# Minibinder swaps against the tRNA-binding domain of a methionine--tRNA ligase

The target is the tRNA-binding domain of methionine--tRNA ligase from Protochlamydia amoebophila.

Target sequence: DFRKLDLRVGKIIQANPVPKSKKLFQLLVDIGIEKRIVVAGVAEFYKVEDLIGKNVVVVANLKPANLMGVTSQGMLLAAKGEGNLKLISIEDVAPGSLVS

Starting binder: MTEKEKVILLIRESLDLIENDAPGAEEKVQKRHDEIFAIVDGSDEKDLEAVFFKLIKVGHIDVAKNKQEYLDGLREILSALQ

All structures and effects of sequence changes here are computed predictions, not measurements.

## K to A at position 57, N to Y at position 66

These swaps leave the binder's predicted hold on the target tighter than the starting design's. In binder helix 3, K57 only grazes target M75, whereas A57 packs against it. A small nonpolar side chain plausibly suits methionine better than a long charged one. Binder position 66, in a loop, makes no lasting contact either way. Both swaps carry forward, and this design becomes the incumbent, the best so far.

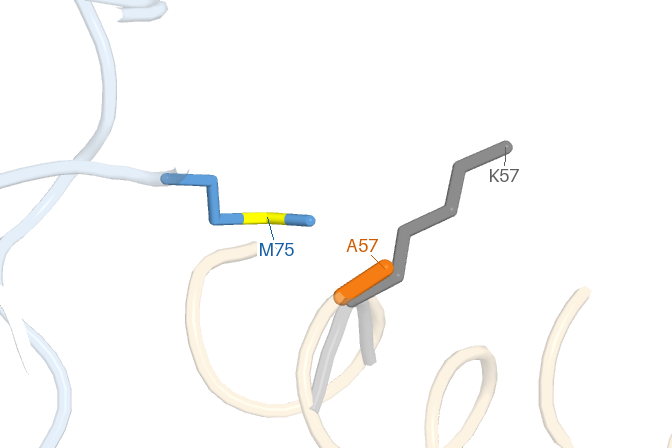
K to A at binder position 57 beside target M75, with the old side chain gray, the new one orange and the target blue. Here and below, any dashes link polar atoms that lie close in one sampled model; the text counts only contacts that most of the models share.

## E to Q at position 26, D to T at position 41

The effect on the modelled hold: far looser than the incumbent's. D41, in binder helix 2, hydrogen-bonds to target S21 and the backbone of K22 and K23, and packs against those residues and M68. T41 only brushes them, and binder Q30 loses its bond to the target N66 backbone. E26 had little contact to lose, so I suspect the missing carboxylate. The incumbent stays.

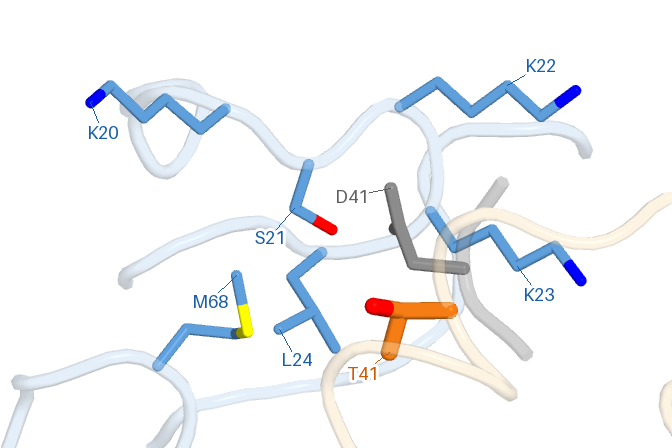
D to T at binder position 41, with target S21, K22, K23 and M68.

## I to S at position 56, I to M at position 61

This pair renders the binder less potent in the prediction, so it is dropped. I56 in helix 3 lightly touches target L24, G41 and L67, while S56 skims L67 and M75. Binder F52 and F53 lose packing on target K23 and G41, respectively. Loop position 61 grazes target K63 either way. A small polar serine is probably a poor fit among these greasy neighbors.

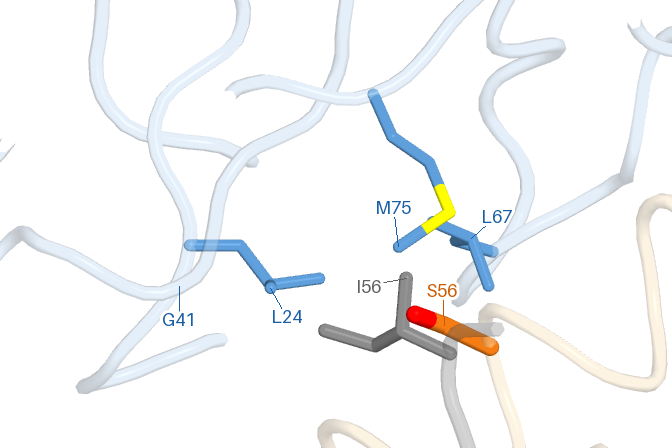
I to S at binder position 56, with target L24, G41, L67 and M75.

## G to E at position 42, H to E at position 60

I'd call this pair a heavy loser for predicted binding, and it goes no further. Binder H60 normally nestles among target L62, A65, S72, G74 and M75 and hydrogen-bonds to the K63 backbone, while G42 just brushes target K22. The new design has no reliable placement on the target. Burying a negative charge in the histidine's site could be the problem, but neither swap is tested alone.

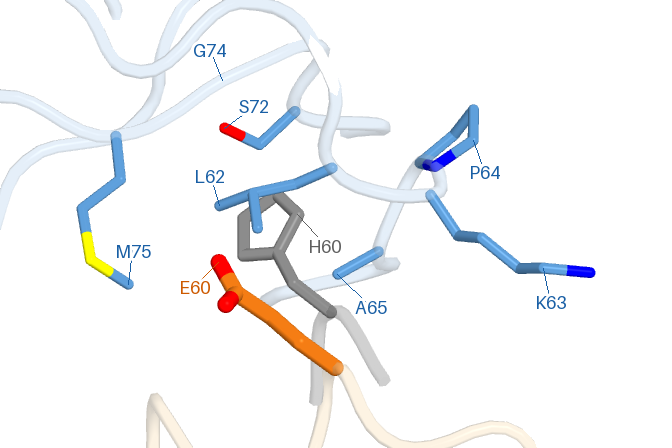
H to E at binder position 60, with target L62, K63, A65, S72, G74 and M75.

## F to N at position 53, D to W at position 62

These swaps leave the computed hold far looser, and the incumbent stands. F53 in helix 3 rests on target G41, K80 and L85, but N53 hardly reaches G41 and L85. Binder loop position 62 packs on target K63 as either residue. Losing the ring's broad nonpolar surface looks like the main cost, though hydrogen bonds around binder D41 also shift.

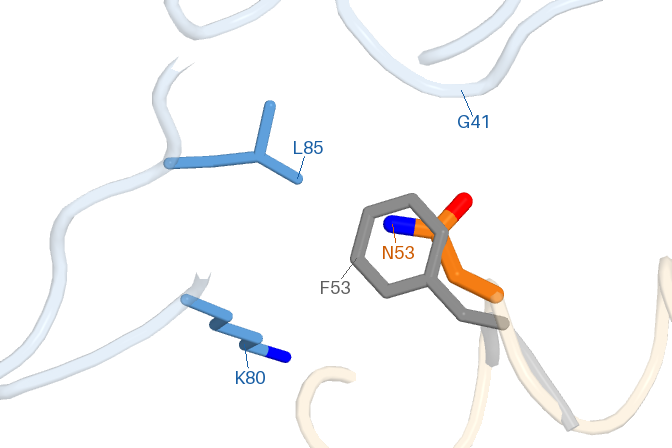
F to N at binder position 53, with target G41, K80 and L85.

## E to K at position 35, Y to N at position 66

The predicted hold comes out neither tighter nor looser, so neither swap is kept. Neither binder position makes a lasting target contact before or after. Since this design undoes the earlier tyrosine at no evident cost, A57 is the likelier source of the first gain, assuming K35 masks nothing.

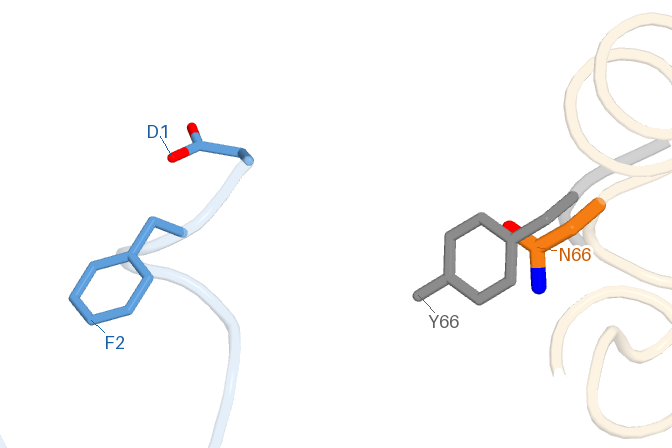
Y to N at binder position 66, with target D1 and F2.

## E to Y at position 49, E to R at position 69

These swaps render the binder neither more nor less potent in the prediction. E49 in helix 3 forms a salt bridge with target K23 but sits near the like charge of target E44. Y49 instead packs on K23 and F45 and hydrogen-bonds to E44, perhaps an even trade. Position 69 in helix 4 stays out of contact. The incumbent remains.

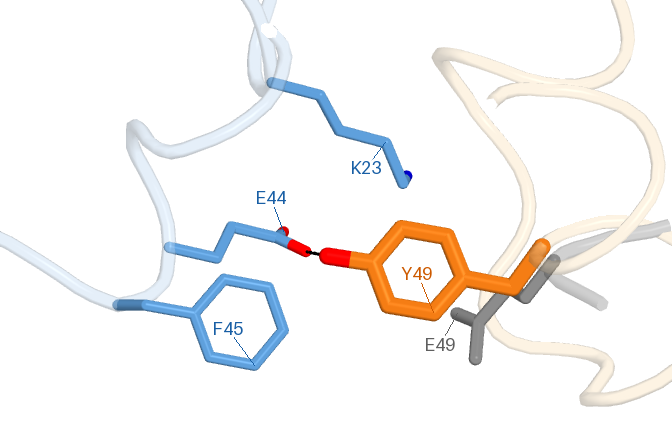
E to Y at binder position 49, with target K23, E44 and F45.

## D to G at position 41, F to Y at position 52, G to F at position 59

I'd call this trio a big loser for expected binding. No dependable complex emerges, and the incumbent stays. Glycine removes the side chain that bonds to the target's S21–K23 loop. Tyrosine adds a hydroxyl where binder F52 meets target K23 and L24, and phenylalanine adds bulk near target P64 and A65. Any of these could contribute.

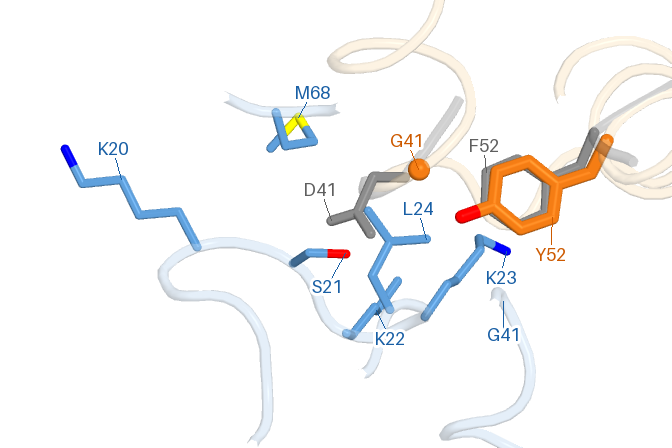
D to G at binder position 41 and F to Y at position 52, with target S21, K22, K23, L24, G41 and M68.

## Q to F at position 30, D to E at position 41

This pair leaves the modelled hold far looser and is discarded. Binder F30 cannot make Q30's hydrogen bond to the target N66 backbone. Binder E41 keeps the aspartate's hydrogen bonds but loses packing on target M68, and the backbones of binder V40 and S43 let go of target K23. The extra methylene may push the neighboring backbone out of position even though the charge is conserved.

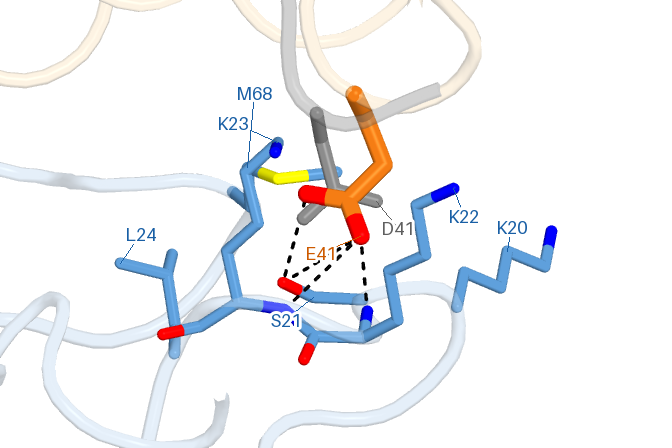
D to E at binder position 41, with target S21, K22, K23 and M68.

## G to Q at position 42, I to F at position 56

The effect on the computed hold: looser, so the incumbent stays. Both new residues add contacts, with binder Q42 bonding to the target K20 backbone and F56 packing on target V39, L67 and M75. However, binder F37 comes off target M68, and V40 loses its backbone bond to target K23. My reading is that the added bulk disturbs how helix 2 sits.

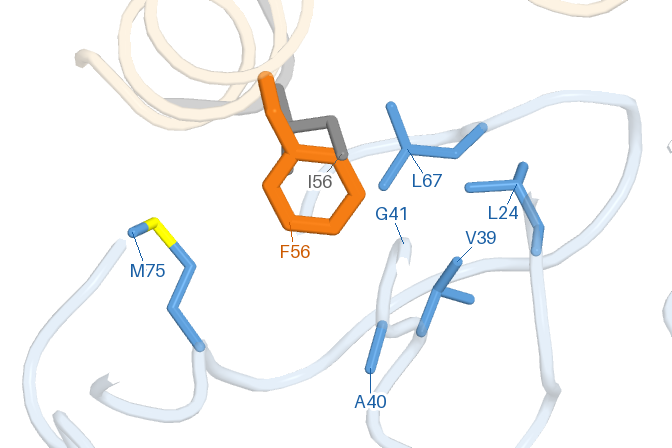
I to F at binder position 56, with target V39, L67 and M75.

## E to V at position 26, F to L at position 52

These swaps render the binder less potent in the prediction and are not kept. V26 in helix 2 loses a faint contact with target K63. L52 in helix 3 keeps target K23 but gives up L24, which binder F37 picks up. Binder F53 shifts from target G41 to A78, and I56 settles on M75. These mixed changes don't clearly explain the loss.

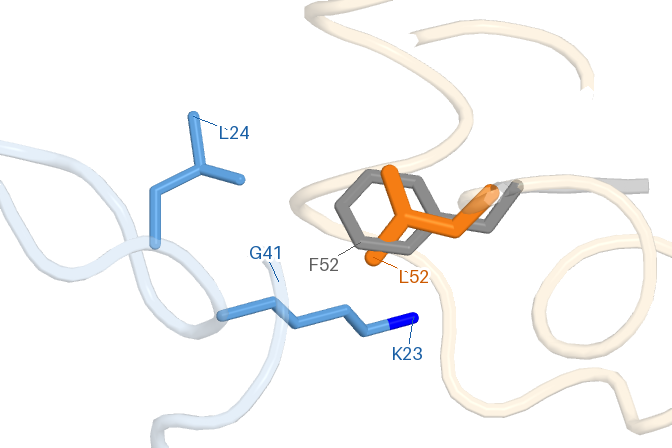
F to L at binder position 52, with target K23, L24 and G41.

## E to S at position 26, S to N at position 43, E to N at position 69

I'd call this set neutral for predicted binding, and the incumbent remains. Binder loop residue S43 bonds to target K23 through its backbone. N43 only grazes that lysine, but binder D44 gains a salt bridge to it, possibly compensating. S26 and N69 make no lasting contact, so the glutamate at binder position 26 appears dispensable.

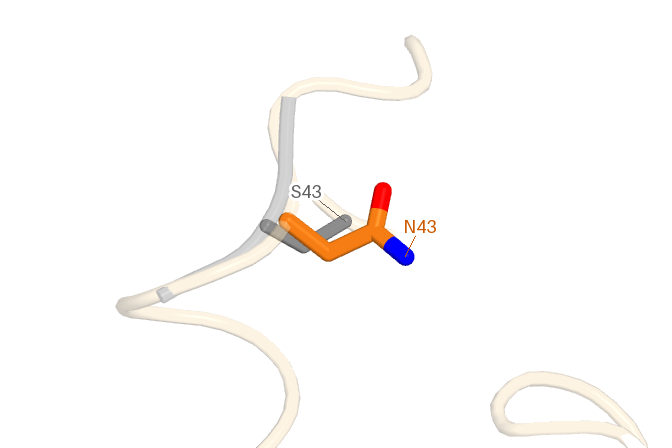
S to N at binder position 43, with no target residue close enough to be drawn.

## F to I at position 52, I to T at position 56, H to N at position 60

These swaps leave the predicted hold far looser, with no trustworthy bound arrangement, and all are dropped. They shrink the side chains along one face of binder helix 3, which meets target K23 and L24, then L67, then the site around S72. Asparagine can hydrogen-bond but lacks histidine's ring. Too little packing probably remains, though I can't divide the blame.

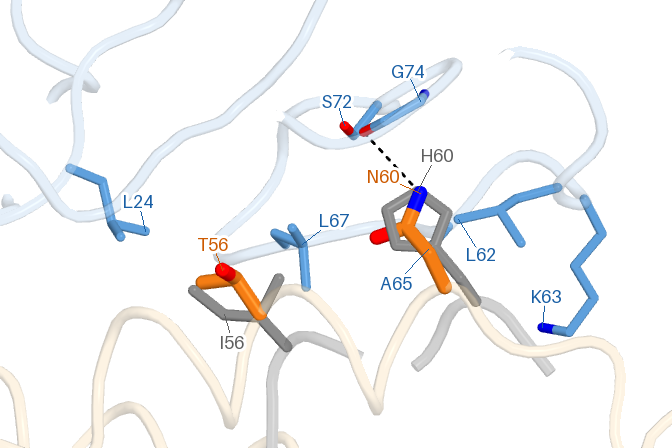
H to N at binder position 60 and I to T at position 56, with target L24, L62, K63, L67, S72 and G74.

## D to N at position 41, I to S at position 61

The effect on the modelled hold: far looser, again without a convincing complex. The incumbent stays. Binder I61 only brushes target K63, which makes position 41 the stronger suspect. Asparagine has nearly aspartate's shape but no charge, and it replaces an acceptor oxygen with a donor group. That likely suits the backbone NH groups of the target's lysine-rich loop poorly.

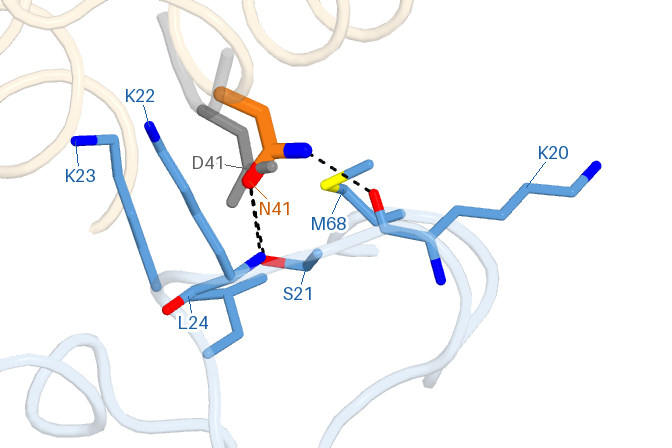
D to N at binder position 41, with target S21, K22, K23 and M68.

## H to F at position 33, F to L at position 52

This pair renders the binder more potent in the prediction and becomes the incumbent. H33 in helix 2 has no lasting contact, whereas F33 packs on target L67. L52 again keeps target K23 and cedes L24 to binder F37. Binder H60 gains hydrogen bonds to target S72 and the G74 backbone, while Q30 and D41 lose their bonds to the target backbone.

Because L52 also appears in an earlier, weaker design, the new nonpolar contact from F33 is the likelier help, although it is never tested alone.

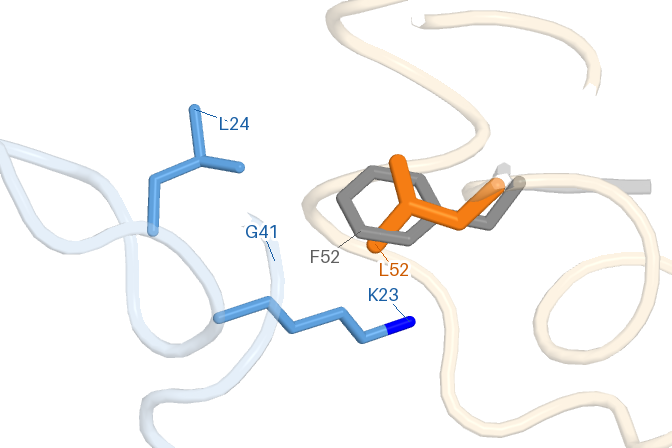
F to L at binder position 52, with target K23, L24 and G41.

## H to W at position 60, Y to H at position 66

I'd call this pair a major loser for computed binding, so the incumbent stands. Binder W60 packs against much the same target residues as H60 but loses the hydrogen bonds to K63, S72 and G74. Binder F33 and I56 also come off target L67, and position 66 still makes no lasting contact. The site seems to need histidine's particular size and bonding pattern.

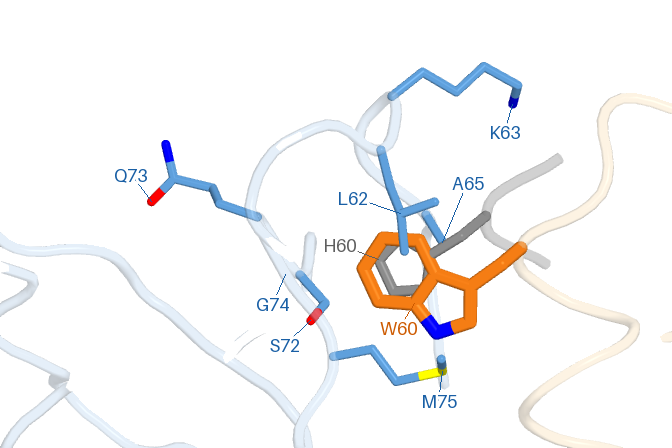
H to W at binder position 60, with target L62, K63, A65, S72, G74 and M75.

## K to Q at position 6, F to M at position 37, E to S at position 49

These swaps leave the predicted hold tighter than the incumbent's, and all carry forward. Position 6 in helix 1 stays out of contact. Binder M37 keeps target M68 but gives up F37's packing on L24 and L67. Binder S49 hydrogen-bonds to target K23 and removes the like charge beside target E44.

Binder L52 now reaches target L24, and D41 regains its bonds to the K22 and K23 backbone. Flexible methionine and reduced repulsion may both help, but their effects can't be separated.

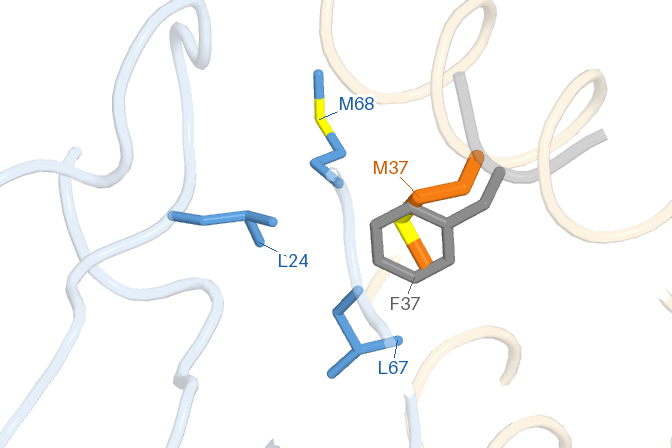
F to M at binder position 37, with target L24, L67 and M68.

## What this target wants from a binder

That last design is the best overall, with a confidently modelled interface and far stronger predicted binding than the start. It carries the new residues Q6, F33, M37, S49, L52, A57 and Y66.

Final binder: MTEKEQVILLIRESLDLIENDAPGAEEKVQKRFDEIMAIVDGSDEKDLSAVLFKLIAVGHIDVAKYKQEYLDGLREILSALQ

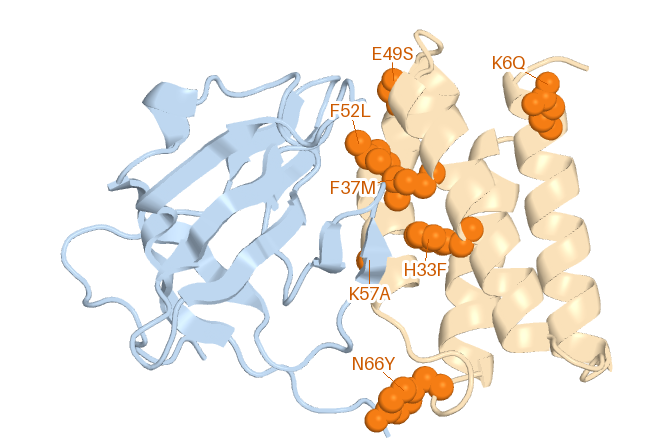
The final complex, with the target pale blue, the binder pale orange and side chains that differ from the start as orange spheres.

The predictions favor two polar anchors on the binder. D41 presents a short carboxylate to the target's S21–K23 loop, supported by backbone bonds from binder V40 and S43. H60 fits among target L62, P64, A65 and M75 while bonding to S72 and the K63 backbone. Every design that replaces either anchor fares far worse, though always with other swaps present.

Between the anchors, the predictions favor well-fitted nonpolar side chains. Binder F33 and I56 cover target L67, M37 meets M68, L52 meets K23 and L24, and F53, I56 and a small A57 gather around M75. At binder position 49, the favored design has an uncharged serine that bonds to target K23 without repelling E44. Binder positions 35, 66 and 69 seem to matter little.

On these predictions, avoid even conservative swaps at binder positions 41 and 60, and avoid small polar residues at 53 and 56. Be wary of extra bulk at 42 and 56 too, since new contacts there can come at the expense of existing ones.